# Designing a minibinder against a RelE/ParE family toxin

The target is a type II toxin-antitoxin system RelE/ParE family toxin from the DPANN group.

Target sequence: MSYQLKWSNLALESLEKLPFEIAERILKKLDQVKENPKHFIEGLVGLDFKKVRVGDYRVLVDLLENEKIIAIRDLGHRKNIYKKYKTD

Starting binder: QKYIILSSSELLAILSYLYLLRELEAEERAGGGATRERRRRRRRRILRRFAPHIHSIRKLFFFLEEEQ

This is the structural model for those sequences.
Amino acid sequence: MSYQLKWSNLALESLEKLPFEIAERILKKLDQVKENPKHFIEGLVGLDFKKVRVGDYRVLVDLLENEKIIAIRDLGHRKNIYKKYKTD
Amino acid sequence: QKYIILSSSELLAILSYLYLLRELEAEERAGGGATRERRRRRRRRILRRFAPHIHSIRKLFFFLEEEQ
């Protein structure tokens, strides 16, 4: 049961700015996630989307179970990524 | 909010392509001793290597431009 990945423009821009080694690790992790999404995809308190952990990086996703799609919203370093999504 | 479907292998290939082109551009900007012909041959080799991904590269390029 394999999901498809779809990528927002924001996620692609973020990925392209990362060192190549880090981008490669994220992509390899996402291939693993596609095969067992509920094992790797974690909820976030107070936010409507979910996350995948890749070392010090976080990949923000929506899991669309009916469509078998993982929609990648954004990604970045754990220390920075949530600043855009704070409401206070 | 627009999304594009790309496999991890397609995207890895595209990123590899972009990284290699950026390295080549950095060499050109630095004004190094490498000949123009050597750089041109390297660019052709890169383009030939990634030719099977040209449609995905173009698709991604158009997708990113449309965000405006």
């Amino acid at each position: 049961m394999s999901y498809q990945l779809k990528w927002s423009n924001l996620a692609l821009e973020s990925l392209e700015k990362l060192p190549f080694e880090i981008a490669e690790r994220i992509l390899k992790k996402l291939d693993q996630v596609k095969e067992n999404p509920k094992h790797f995809i974690e909820g976030l308190v107070g936010l409507d989307f979910k996350k995948v952990r890749v070392g010090d990086y976080r990949v923000l996703v929506d899991l669309l179970e009916n469509e078998k799609i993982i929609a990648i919203r954004d990604l970045g370093h754990r220390k920075n990524i949530y600043k855009k999504y704070k409401t206070d | 909010q627009k999304y594009i479907i790309l496999s991890s292998s397609e995207l890895l290939a595209i990123l590899s392509y972009l990284y290699l082109l950026r390295e080549l551009e950095a060499e050109e900007r630095a004004g190094g001793g490498a000949t123009r012909e050597r750089r041109r041959r390297r660019r052709r080799r890169i383009l030939r290597r990634f030719a099977p991904h040209i449609h995905s590269i173009r698709k991604l390029f158009f997708f990113l431009e449309e965000e405006q």

All binding verdicts here are computed from predicted structures, and nothing is measured.

## Helix 3 and the edges of the site

What does L64E do in the binder's third helix? The result is expected to be a much weaker binder than the baseline, meaning the best design so far, here the starting sequence. L64 lies against target N9 and L12, whereas glutamate finds no lasting partner. Binder F63 also loses target S8 and L12, although binder I4 and I5 gain contacts. Removing nonpolar cover from target L12 probably loosens this helix, and the substitution is dropped.

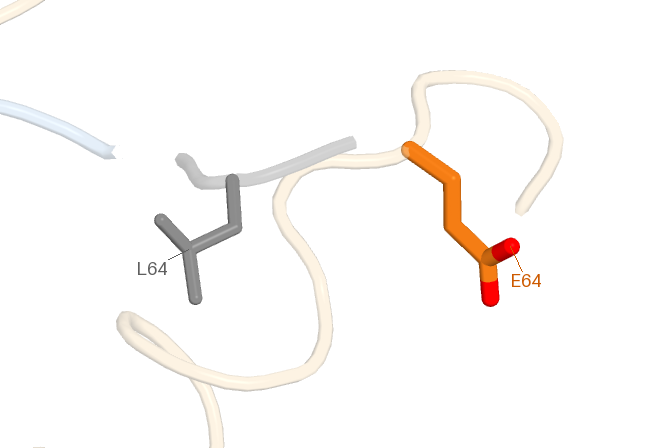
L64E with the old binder laid onto the new pose, the old side chain gray and the new orange; target residues, blue in close-ups, are too distant to be drawn. Here and below, any dashes link polar atoms that lie close in one sampled model; only those that persist from model to model count as bonds in the text.

How does the binder fare with Y3N+R22H+F63Y? The combination is predicted to be severely damaging and is discarded. In the baseline, loop residue Y3 rests on target K6, W7, S8 and A71, R22 in helix 1 forms a salt bridge with target E16, and F63 in helix 3 covers target S8, N9 and L12. The variant cannot be placed reliably, so its contacts are unknown and no single substitution can be blamed.

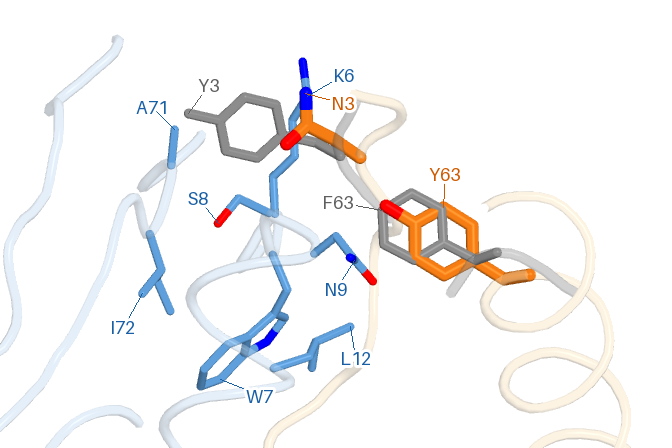
Y3N and F63Y with target K6, W7, S8, N9, L12, A71 and I72.

## Helix 1 and the C-terminal tail

What follows from L12F in the binder's first helix? It is predicted to be tolerated, with no gain, so leucine stays. Both side chains meet target F20, E24 and L27. This patch seems to accept either a large aliphatic group or an aromatic ring.

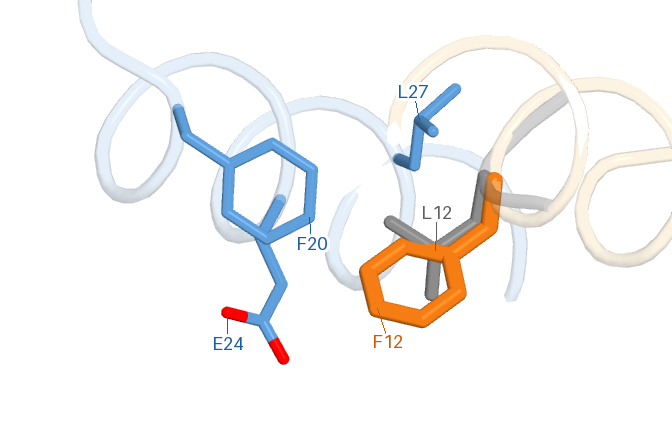
L12F beside target F20, E24 and L27.

One turn further along, what is the effect of L15A? This design is expected to be a weaker binder and is set aside. Binder L15 spans target L15, E16 and F20, while alanine reaches only F20. A lone methyl group probably leaves too much of this largely hydrophobic surface uncovered.

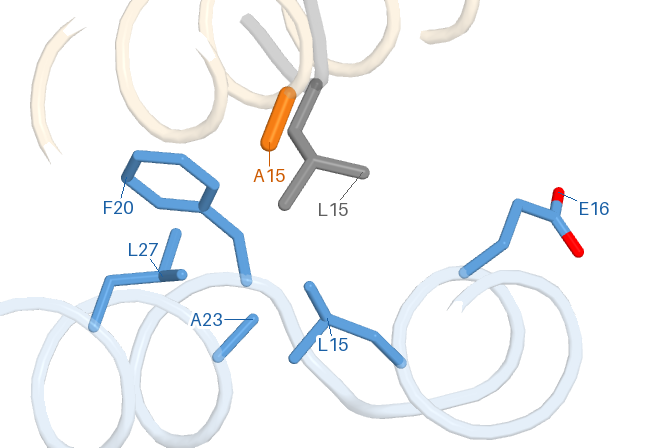
L15A with target L15, E16, F20, A23 and L27.

How does E67L affect the binder's tail? The substitution is predicted to be harmless, but it does not displace the baseline. Glutamate's hydrogen bond to target N9 gives way to simple contact between leucine and the same residue, and binder F63 loses target S8. That hydrogen bond appears replaceable.

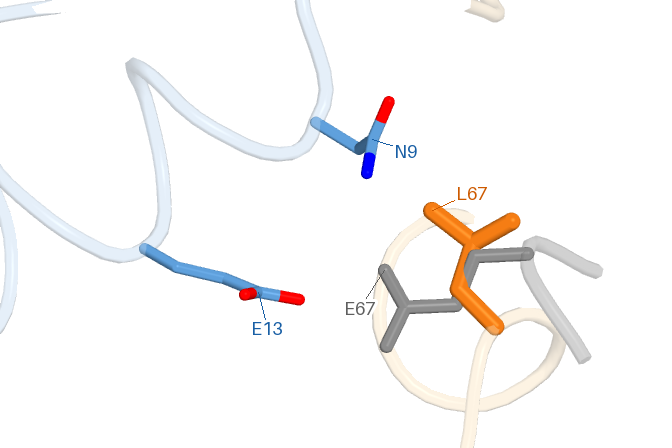
E67L near target N9 and E13.

## The N-terminal loop and the helical contacts

What happens with Y3T+L11I+L12A? A much weaker binder is expected, and none of these is kept. T3 retains target K6 and W7 but gives up S8 and A71. I11 holds target W7 and L27 but loses L12 and L15, and A12 only grazes target F20 and L27. Binder L64 also leaves target L12. New contacts from binder K2 and I5 apparently cannot offset such widespread thinning, though each substitution's share is unknown.

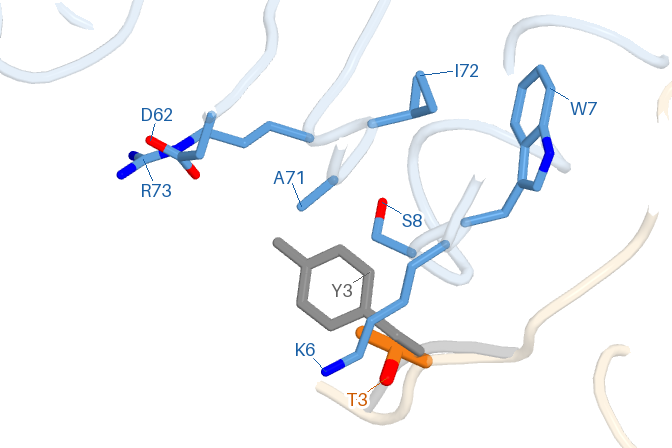
Y3T with target K6, W7, S8, D62, A71, I72 and R73.

Where does K2M+I4V+L12I leave the design? The set is predicted to be harmful, so the baseline stands. In the loop, M2 is as peripheral as lysine, and V4 preserves the backbone hydrogen bond with target W7. In helix 1, I12 keeps target L27 but loses F20 and E24, while binder L11 loses target L15. Isoleucine branches closer to the backbone than leucine and may fit this patch poorly, but the step does not isolate it.

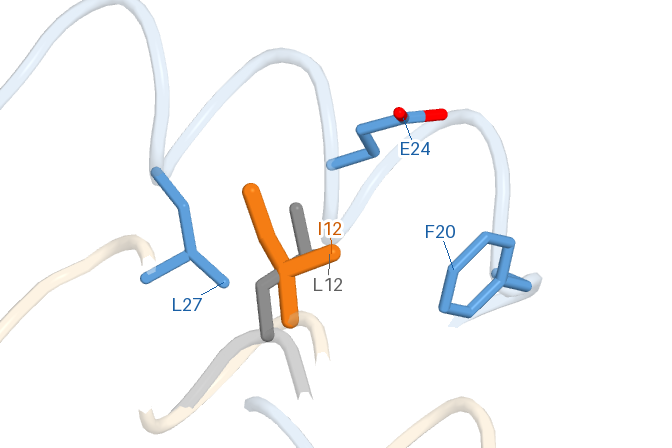
L12I beside target F20, E24 and L27.

What comes of L6P+S8N+Y19F? Together they are predicted to be highly damaging and are rejected. In the baseline, the backbone of loop residue L6 hydrogen-bonds to target W7, while in helix 1, S8 bonds to target D31 and Y19 touches target F20. No dependable arrangement emerges for the variant. Proline restricts the backbone and lacks an amide hydrogen, so it may distort the loop, though the other changes could also contribute.

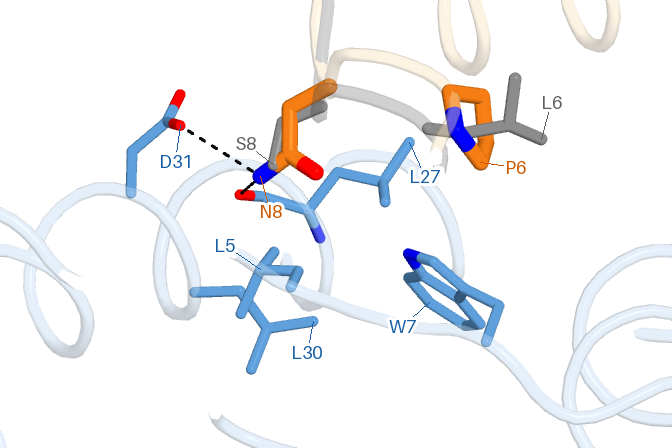
S8N and L6P with target L5, W7, L27, L30 and D31.

What comes of Y3W+I5F+L64R? This design is expected to be a stronger binder and becomes the baseline. W3 keeps all of tyrosine's partners and extends to target I72 and R73. Where I5 only skims the surface, F5 settles against target Q4, K6 and I69. In helix 3, R64 trades leucine's packing for a hydrogen bond to target N9 and a salt bridge with target E16. Binder I4 also gains packing against target W7, while binder F63 loses target S8.

Broad rings plausibly suit the exposed face of the target's strands. The negative charge of target E16 may explain why arginine finds a partner at binder position 64 and glutamate does not. Still, the credit belongs to the substitutions as a group.

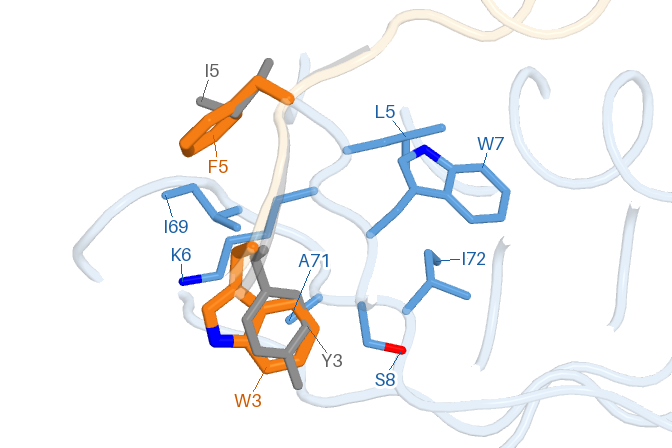
Y3W and I5F with target L5, K6, W7, S8, I69, A71 and I72.

How does the binder respond to I4S+L12P+L15E? The trio is predicted to be very harmful and is not adopted. Baseline I4 pairs with target W7, and the two binder leucines cover the patch around target F20. The variant's position is too uncertain for its contacts to be read. Proline may disrupt helix 1, and glutamate would bring a negative charge to a greasy surface beside target E16, but both explanations are inferences.

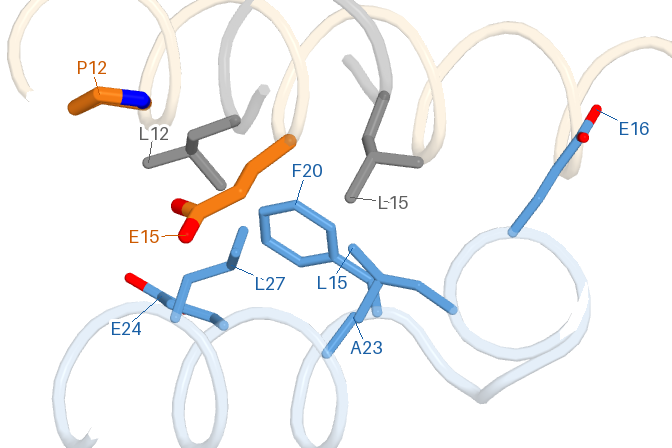
L15E and L12P with target L15, E16, F20, A23, E24 and L27.

What is the effect of Q1L+S8K+L60N? The variant is expected to be a far weaker binder, leaving the baseline unchanged. L1 makes closer contact with target S8, K8 replaces serine's hydrogen bond to target D31 with a salt bridge, and binder K2 engages target N9. However, N60 loses leucine's light touch on target L12 and E16. The loop also loses I4's packing and L6's hydrogen bond with target W7, plus F5's contact with target Q4. These losses may outweigh the gains, so a new salt bridge is no guarantee of progress.

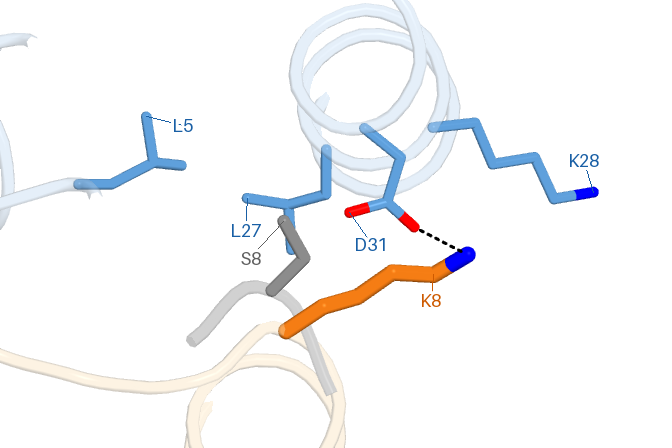
S8K with target L5, L27, K28 and D31.

## Helix 3 opposite the target's helix

What does L60Y do by itself? It is predicted to be advantageous and is carried into the baseline. Leucine here only brushes target L12 and E16, whereas tyrosine lies against both and hydrogen-bonds to E16. Nearby, binder F63 regains target S8, and R64 adds contact with target L12 and E13. Tyrosine seems well matched to this mixed surface, offering a ring to the leucine and a hydroxyl to the glutamate.

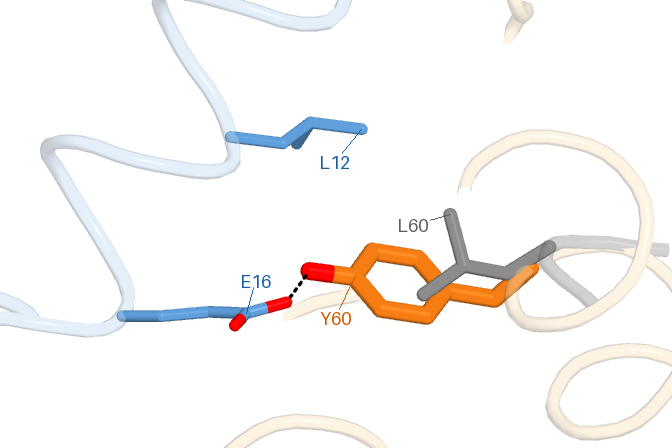
L60Y beside target L12 and E16.

## The N-terminal loop and the ends of helix 1

How does I4V+S8A+G33P compare? The combination is predicted to be tolerated, without earning a place in the baseline. V4 keeps the backbone bond to target W7 but no longer nestles against it. A8 cannot make serine's hydrogen bond to target D31, yet still touches that residue and target L27. Binder position 33, in helix 2, has no persistent target contact either way. The serine hydroxyl looks dispensable in this setting.

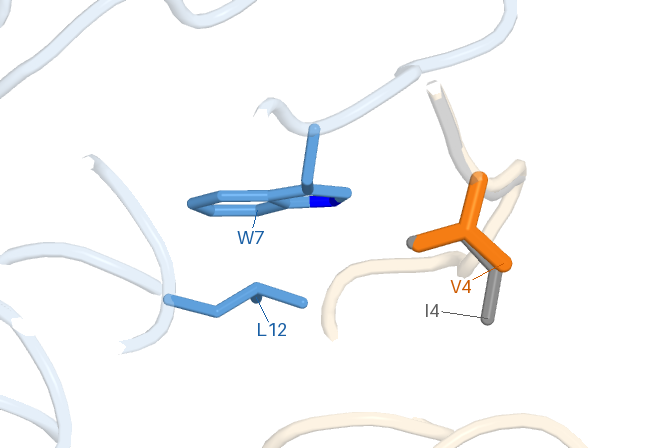
I4V near target W7 and L12.

What changes with L6F in the loop? The design is expected to be an equally good binder, more or less, and leucine remains. The backbone hydrogen bond to target W7 survives, as suits an interaction that needs no particular side chain. Binder S8 gains a bond to the backbone of target L27, perhaps balancing the packing lost between I4 and target W7 and between L11 and target L15.

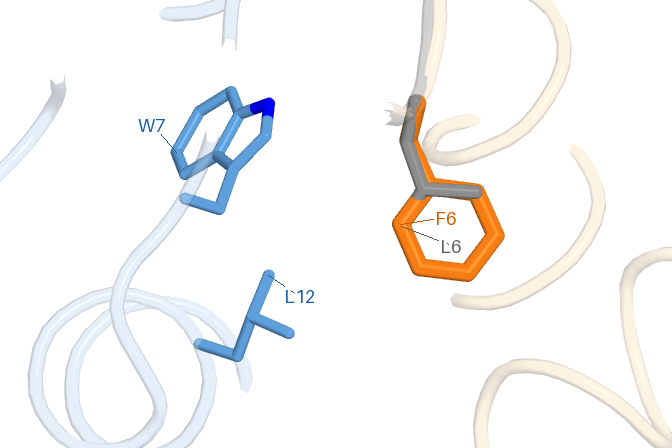
L6F near target W7 and L12.

And what of I4V alone? It is predicted to be harmless but no improvement, so isoleucine stays. Valine again keeps the backbone pairing with target W7 while losing the packing against it. This suggests that the main chain matters more here than isoleucine's extra carbon, and makes I4V a less likely cause of the decline with K2M+I4V+L12I, although that step has a different baseline.

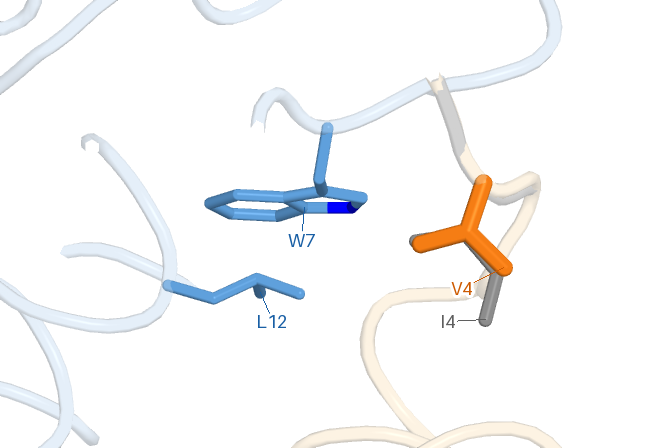
I4V with target W7 and L12.

What results from K2M+L6F+S8A? These substitutions are predicted to be neutral overall and are not retained. M2 stays at the fringe, and A8 keeps target L27 while losing the bond to target D31. F6 holds its bond to target W7 and adds backbone pairing with target L5. Binder F5 also reaches target L5, and the F63 backbone bonds to target N9. Lost packing of I4 with target W7 and L11 with target L15 may cancel these gains.

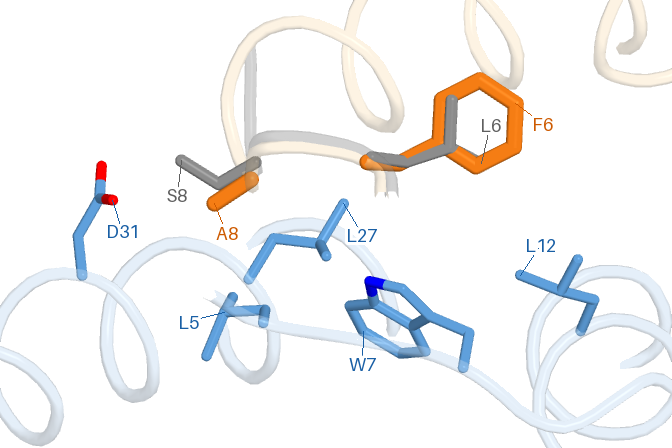
S8A and L6F with target L5, W7, L12, L27 and D31.

What does R22Q do further along helix 1? It is predicted to be tolerated, with no benefit, and arginine is kept. In this baseline R22 hydrogen-bonds to the backbone of target E16, while glutamine makes no consistent contact. The loss may matter little because binder Y60 and R64 already engage that glutamate.

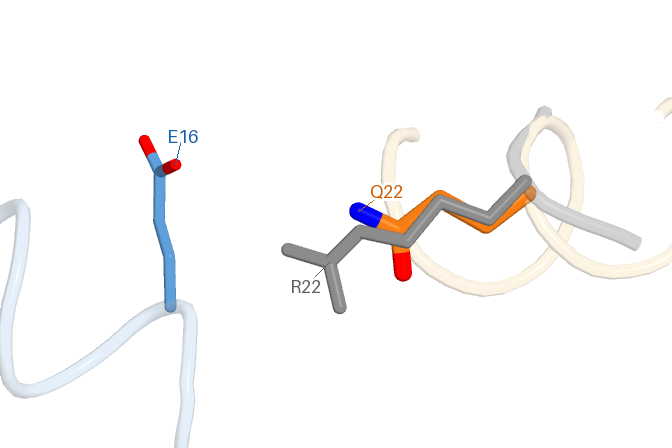
R22Q near target E16.

## The interface as a whole

The best design carries Y3W+I5F+L60Y+L64R. It is expected to be a much stronger binder than the starting sequence, and its interface is modelled with confidence.

Final binder: QKWIFLSSSELLAILSYLYLLRELEAEERAGGGATRERRRRRRRRILRRFAPHIHSIRKYFFFREEEQ

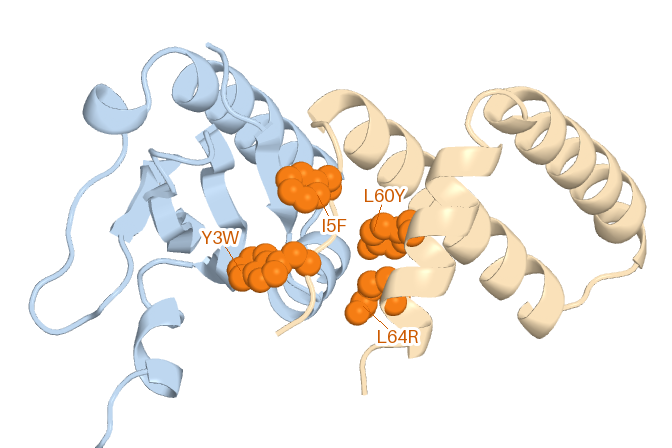
The final complex, with the target pale blue, the binder pale orange and the side chains of Y3W+I5F+L60Y+L64R as orange spheres.

The predictions favor a binder loop that runs along the target's strands, with the backbone at positions 4 and 6 hydrogen-bonded to target W7. Valine at 4 and phenylalanine at 6 are accepted. Large aromatic residues at 3 and 5 widen the contact, though their benefit is seen only together with R64.

In helix 1, the predictions favor bulky hydrophobic residues at binder positions 11, 12 and 15, covering target W7, L15, F20 and L27. Leucine serves at each, and phenylalanine also fits at 12. Position 8 does well with a small residue, and arginine at 22 is optional in the final design. In helix 3, the preferred arrangement is Y60, F63 and R64 around target N9, L12 and E16, combining nonpolar cover with partners for the glutamate.

The clearest things to avoid are alanine at binder position 15 and glutamate at 64, each predicted to be harmful alone. Combinations that shrink position 3, put proline at 6 or 12, use isoleucine or alanine at 12, or pair lysine at 8 with asparagine at 60 are also disfavored, although the blame within each remains unresolved.